Interviewer: The target is a bacterial protein, the transcription regulator AsnC/Lrp ligand binding domain-containing protein.

Its sequence is: MATRAYILIEAAVGKAKPVAEGVANMTFPNARVVSVDAVTGPYDAIALLEGDDLDRVGTAITDGIQQVDGVQRTTTCLVVKLG

The starting minibinder is: DEIRNAMKRLNKRQIRNLKKRYPDDADLLDEILAKGNEYLDANEDYEDIADELIDEVRRESDDPALKKEFKYYQRDNVNLFNQLEAMAQ

Folding the sequences together gives this model.
Amino acid sequence: MATRAYILIEAAVGKAKPVAEGVANMTFPNARVVSVDAVTGPYDAIALLEGDDLDRVGTAITDGIQQVDGVQRTTTCLVVKLG
Amino acid sequence: DEIRNAMKRLNKRQIRNLKKRYPDDADLLDEILAKGNEYLDANEDYEDIADELIDEVRRESDDPALKKEFKYYQRDNVNLFNQLEAMAQ
């Protein structure tokens, strides 16, 4: 029933750790952060979100992740079933 | 349809948050939301909608942080719309 999305996060220079910690501590009704990791590569952190539907996940992105100090850009990748 | 209505709700949340951070551009951002909704109701191509709104904010705002943040929101919105469309088929 859940909507899941990986959120690819670009953070300000030197902010990857506090961004990952800020995202990990977010709470929302009917949506949650399943995991978040600081990563190497073209992004600075990747979060997995799960919520009851797209609107709940979208709220966690707009009102949560995008409001964490140091987050510059997010890219949303919806989880799909492929068999 | 349901996908375009979901995009309207997403845009509304994004605009609400942008108005809090960029209060000097609040009237522009209200106009942007209204135009986006009109384009969505007219069934315009979503990528064309996003490009037009990005261009309008670029023309009408003097705030480089708003222009950058708004562009990133619209690019992610196009990507999300395309994903939702693909999943519906």
């Amino acid at each position: 029933m859940a909507t899941r999305a990986y959120i690819l996060i670009e953070a300000a220079v030197g902010k990857a750790k506090p961004v990952a910690e800020g995202v990990a501590n977010m709470t929302f009704p009917n949506a949650r952060v399943v995991s978040v990791d600081a990563v190497t590569g073209p992004y600075d952190a990747i979060a997995l979100l799960e919520g009851d539907d797209l609107d709940r996940v979208g709220t966690a992105i707009t009102d949560g992740i995008q409001q964490v100090d140091g987050v510059q850009r997010t890219t949303t990748c919806l989880v799909v079933k492929l068999g | 349809d349901e996908i375009r209505n979901a995009m309207k709700r997403l845009n509304k949340r994004q605009i609400r948050n942008l108005k809090k951070r960029y209060p000097d551009d609040a009237d522009l951002l209200d106009e942007i939301l209204a135009k986006g909704n009109e384009y969505l109701d007219a069934n315009e191509d979503y990528e064309d909608i996003a490009d037009e709104l990005i261009d309008e904010v670029r023309r009408e705002s003097d705030d480089p942080a708003l222009k950058k943040e708004f562009k990133y929101y619209q690019r992610d919105n196009v990507n999300l719309f395309n994903q939702l469309e693909a999943m519906a088929q």

Designer: All the structures and binding effects here are computed predictions, not laboratory measurements.

Interviewer: Binder residue E69, on helix 4, has no steady contact with the target. Does E69R make it bind better?

Designer: No, it is predicted to bind far worse, and the binder can't be placed on the target with confidence. The swap reverses a charge, but no direct contact explains the drop. The starting sequence remains the working design.

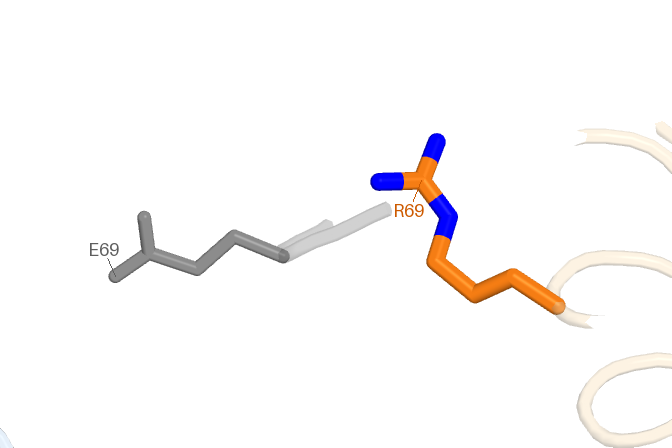
E69R, overlaid on the earlier pose, has the old side chain in gray and the new in orange, with no target residue (blue in these close-ups) near enough to draw. Throughout, dashed lines are the polar contacts of just the one model drawn; some don't hold up in repeat predictions, and the text doesn't count them.

Interviewer: The binder's A6, on helix 1, grazes target L54. Should I expect A6F together with E69R to boost binding?

Designer: No, expect a large decline, again with no reliable placement. E69R does that alone, so this candidate says little about A6F.

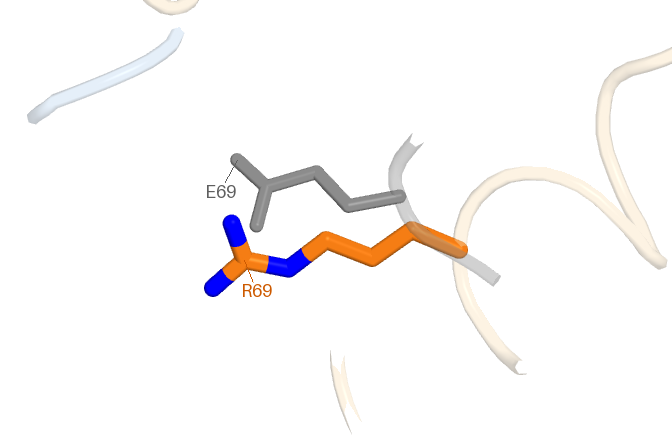
E69R from the paired swap is overlaid on the earlier pose, with no target residue near enough to draw.

Interviewer: R75, on the binder's helix 4, only brushes target R73. Is R75Q good or bad for binding?

Designer: Very bad, in the prediction, and the binder's position becomes uncertain. Such a faint contact doesn't account for so large an effect.

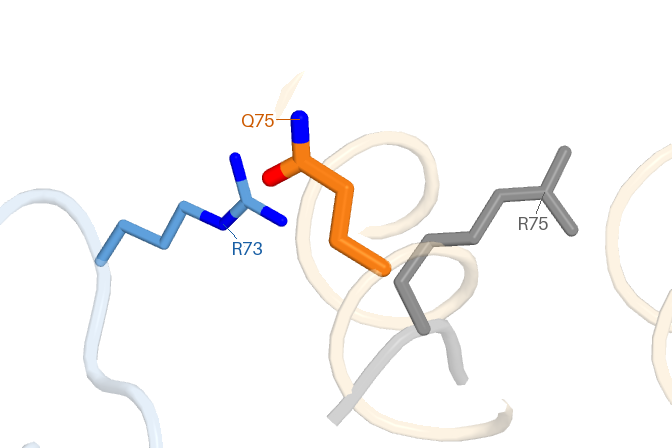
R75Q is overlaid on the earlier pose beside target R73.

Interviewer: Binder R13, on helix 1, rests against target T59. Binder Q83, on helix 4, hydrogen-bonds to the backbone of target T76 and L78 and also packs against L78. If I introduce R13H and Q83R, does binding go down?

Designer: Yes, predicted binding drops sharply, leaving no dependable bound structure. Histidine has less reach than arginine, and arginine lacks glutamine's ability to both donate and accept hydrogen bonds. Either swap could be responsible.

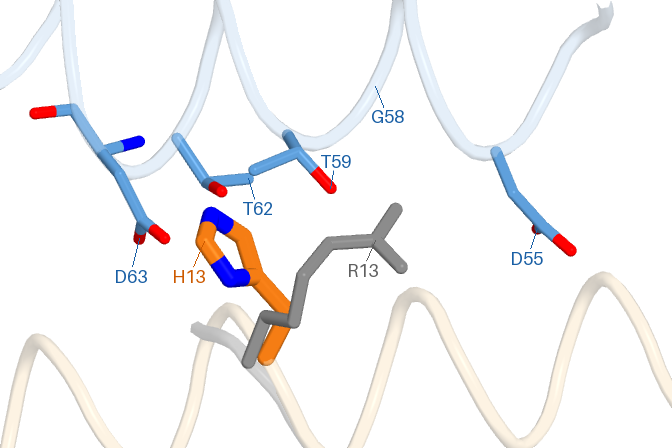
R13H is overlaid on the earlier pose near target D55, G58, T59, T62 and D63.

Interviewer: The binder's L10, on helix 1, just reaches target T62, while its loop residue N43 has no steady contact. Do L10M and N43G make it bind better?

Designer: Yes, predicted binding goes up a great deal, and this becomes the working design. M10 lies against target G58 and T62, while G43 stays off the interface. Binder Q14 gains a hydrogen bond to target Q66, and binder Q83 loses its packing against target L78. Flexible methionine may fill the space over the glycine better than branched leucine, though the two swaps aren't separated.

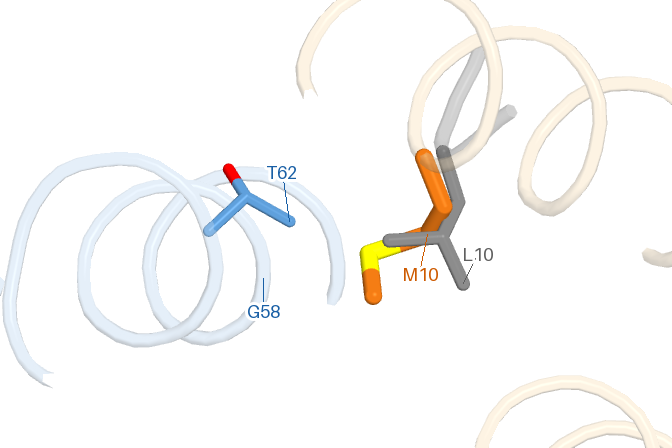
L10M is shown with target G58 and T62.

Interviewer: Binder Q83 still bonds to the backbone of target T76 and L78. Should I expect a boost from Q83S?

Designer: No, expect a decline. Serine touches target L78, and binder D76 gains a hydrogen bond to target T74, but the glutamine's backbone bonds are gone. Serine is probably too short to make them.

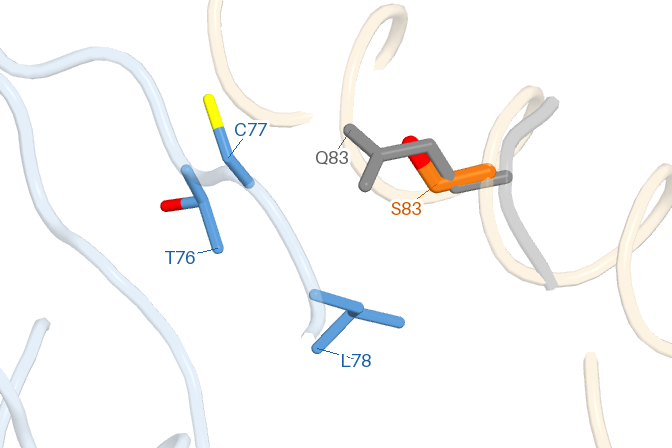
Q83S is shown with target T76, C77 and L78.

Interviewer: Binder D76, on helix 4, lies along target T74, T75 and T76, hydrogen-bonding to T76's backbone and side chain. Good or bad for binding: D76N?

Designer: Bad, by a wide predicted margin, with no trustworthy placement. Asparagine is nearly the same size, which suggests that aspartate's charge or its paired acceptor oxygens matter here.

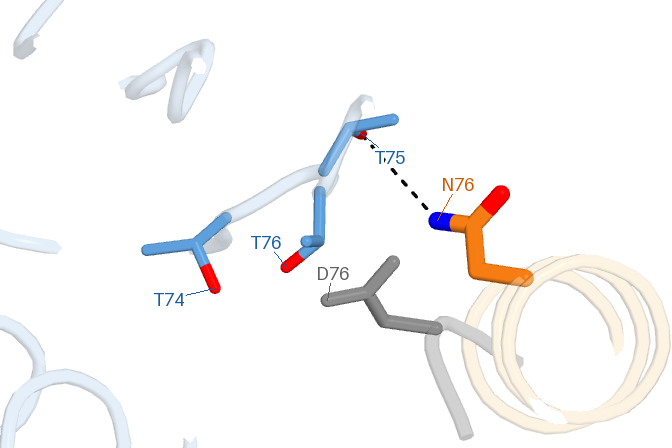
D76N is shown with target T74, T75 and T76.

Interviewer: Binder A6 now lightly touches target L54 and D55. If I introduce A6F alone, does binding go down?

Designer: No, it is predicted to go up, so A6F joins L10M and N43G in the working design. The ring sits against L54, D55 and G58 on the target's helix, probably covering surface that alanine can't reach. Binder D76 gains a hydrogen bond to target T74, while binder R9 stops packing against target D55 but keeps their salt bridge.

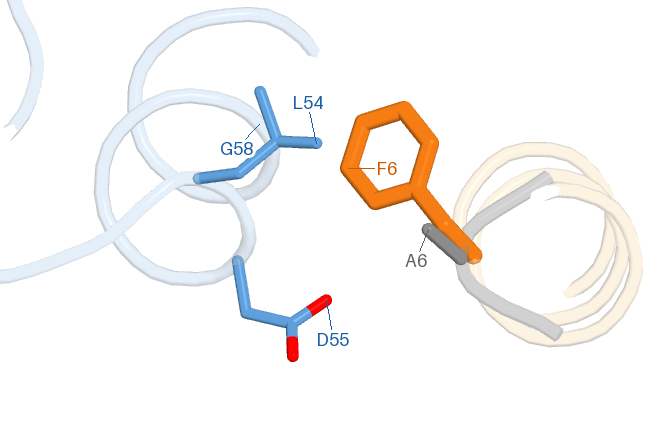
A6F is shown with target L54, D55 and G58.

Interviewer: Y73, on the binder's helix 4, leans on target Q66. Does Y73S improve binding?

Designer: No, modelled binding is far worse. Serine makes no steady contact, and binder D76 loses its bond to target T74 and its packing on target T76. The tyrosine ring may help seat this stretch of helix.

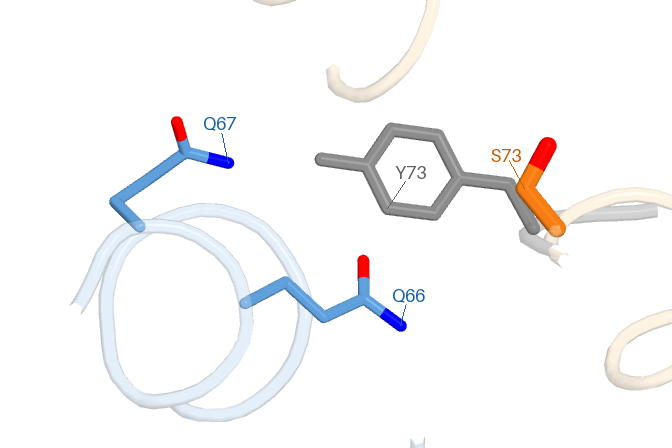
Y73S is shown with target Q66 and Q67.

Interviewer: Its neighbour, binder Y72, rests on target R73. Should I expect a boost from replacing both tyrosines, with Y72D and Y73N?

Designer: No, expect a decline. D72 still lies against target R73, but N73 only skims target Q66. The loss is milder than with Y73S, perhaps because asparagine keeps some contact or because aspartate suits the positive arginine. This candidate can't distinguish those explanations.

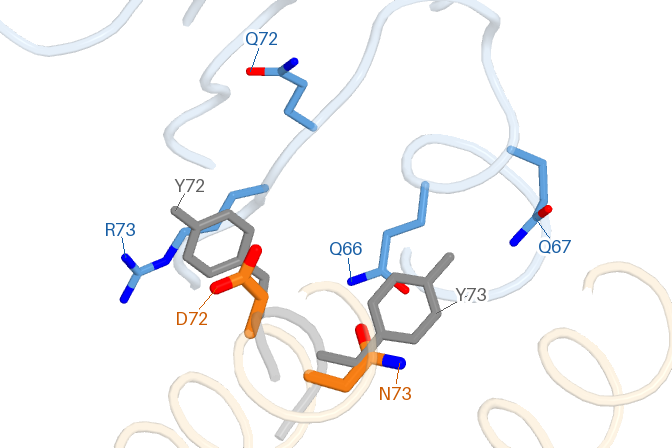
Y72D and Y73N are shown with target Q66, Q67, Q72 and R73.

Interviewer: Back to binder Q83 and its bonds to the target's backbone. Is Q83T good or bad?

Designer: Bad for predicted binding. Like serine, threonine touches target L78 without making those bonds, and binder M87 also loses its contact with L78. A short hydroxyl side chain seems a poor substitute for glutamine's long amide.

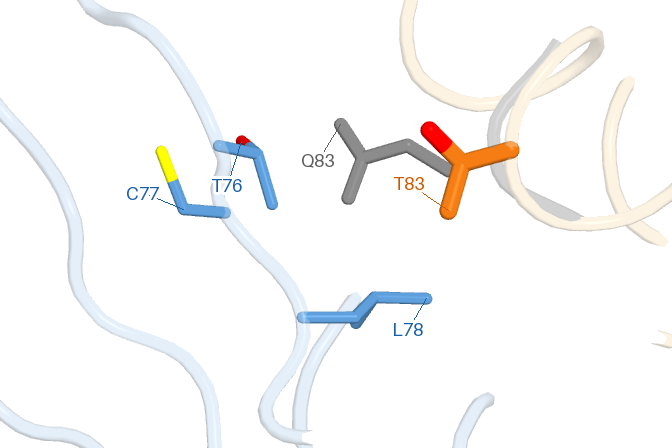
Q83T is shown with target T76, C77 and L78.

Interviewer: Binder M87, near the end of helix 4, covers target L78 and V80. If I introduce M87L, does binding go down?

Designer: No, it holds about steady in the prediction. Leucine keeps the contact with target V80 and gives up L78, so this hydrophobic edge appears somewhat tolerant. The working design keeps methionine.

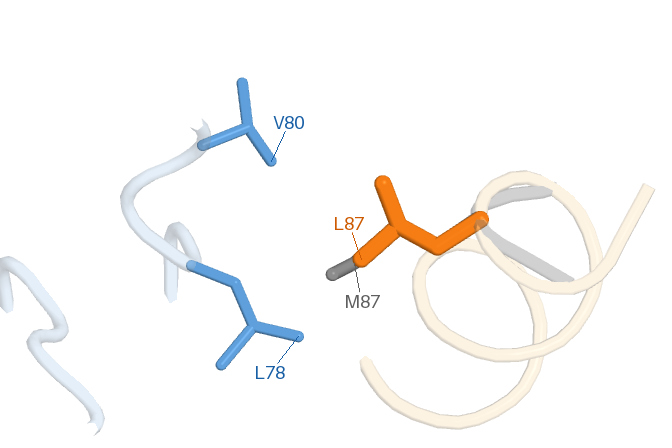
M87L is shown with target L78 and V80.

Interviewer: On helix 1, binder R13 now lies across target T59 and T62 and hydrogen-bonds to T62, while binder R16 forms a salt bridge with target D63. Do R13Y and R16H make it bind better?

Designer: No, it is predicted to bind far worse. Y13 instead rests on target Q66 and bonds to its backbone, H16 has no steady contact, and binder D76 loses its packing on target T76. The new contacts apparently can't replace those of the arginines, though neither swap can be singled out.

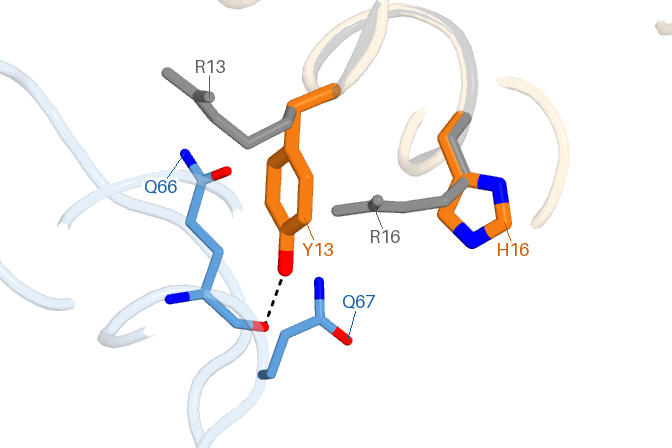
R13Y and R16H are shown with target Q66 and Q67, with the old binder overlaid on the new pose.

Interviewer: Binder M10 sits against target G58 and T62. Should I expect M10Q to boost binding?

Designer: No, expect a decline. Glutamine keeps both contacts and adds a hydrogen bond to target G58's backbone. Target D55 also gains packing from binder R9 and a salt bridge with binder R13, while binder D76 loses its bond to target T74. Taking a polar amide out of water may cost more than the added contacts repay.

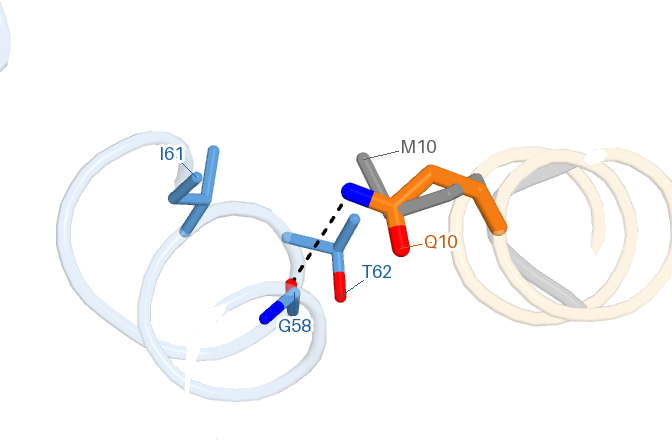
M10Q is shown with target G58, I61 and T62.

Interviewer: Binder R9 has its salt bridge with target D55, and binder R75 sits near the similarly charged target R73. Good or bad: R9S with R75Q?

Designer: Neither, as predicted, so the working design stands. S9 hardly reaches target D55, while Q75 hydrogen-bonds to target R73. A lost attraction and a relieved repulsion might cancel. Yet R75Q alone is heavily disfavored in the starting design, so its effect may depend on the surrounding sequence.

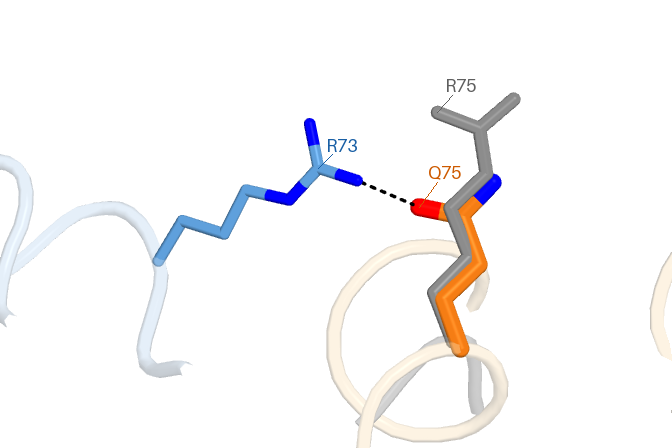
R75Q is shown with target R73.

Interviewer: With F6 in place, binder D76 hydrogen-bonds to target T74 as well as T76. Does D76N improve binding in this setting?

Designer: No, predicted binding is again far worse. Asparagine bonds to target T75 and the backbone of T74, but loses the T76 bonds and the packing along the strand. Replacing an acceptor oxygen with a donor group probably spoils the match.

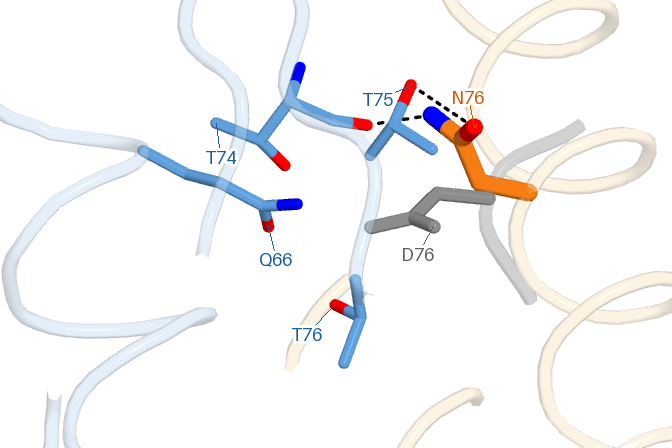
D76N is shown with target Q66, T74, T75 and T76.

Interviewer: Binder R13 contacts target T59 and T62, and its neighbour Q14 touches target T62 and hydrogen-bonds to Q66. Should I expect a boost from R13N with Q14Y?

Designer: No, expect a steep decline. N13 only grazes target T59, T62 and D63, and Y14 rests on target Q66 without the hydrogen bond. Binder M10, Y73 and D76 also lose interactions with target G58, Q66 and T74, respectively. Together, the swaps seem to disturb the fit of both helices.

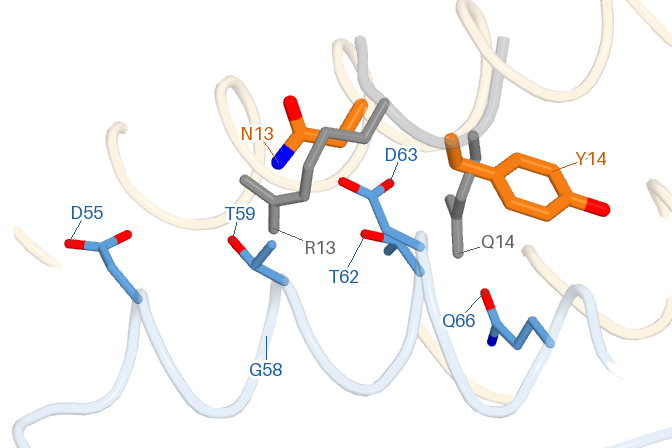
R13N and Q14Y are shown with target D55, G58, T59, T62, D63 and Q66.

Interviewer: Binder L80, on helix 4, nestles against target T76 and L78. If I introduce L80F, does binding go down?

Designer: Yes, it drops heavily in the prediction. Phenylalanine makes no steady contact, and binder N79 loses its bond to target T76's backbone. The ring is probably too bulky for the space leucine fills.

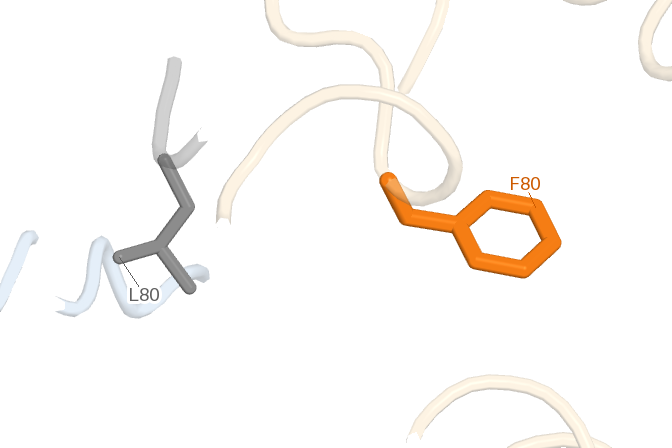
L80F is shown with the old binder overlaid on the new pose and no target residue near enough to draw.

Interviewer: Which candidate comes out best overall?

Designer: The one carrying A6F, L10M and N43G. It is predicted to bind far better than the start, and its interface is modelled with confidence.

Its sequence is: DEIRNFMKRMNKRQIRNLKKRYPDDADLLDEILAKGNEYLDAGEDYEDIADELIDEVRRESDDPALKKEFKYYQRDNVNLFNQLEAMAQ

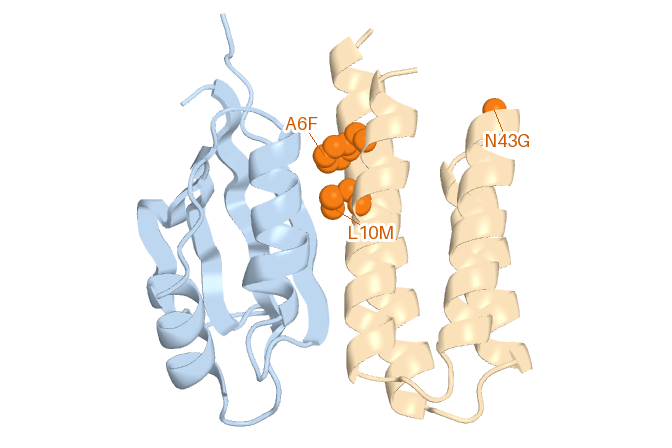
The final complex has the target in pale blue and the binder in pale orange, with orange spheres marking A6F, L10M and N43G.

Interviewer: So what does this target want from a binder?

Designer: The predictions favor covering both the target's helix and the strand beside it. On the binder's helix 1, they favor an aromatic ring at position 6 and flexible, nonpolar methionine at 10, around target G58. Long polar side chains follow, with R13, Q14 and R16 reaching target T62, Q66 and D63, though the evidence for those comes from paired swaps.

On helix 4, they favor aspartate at 76 and glutamine at 83 for hydrogen bonds to the strand, leucine at 80 between them, and tyrosine at 73 against target Q66. Binder position 87 accepts methionine or leucine.

They disfavor asparagine at 76, small polar side chains at 73 or 83, phenylalanine at 80, glutamine at 10 and, at least in the starting design, a charge reversal at 69.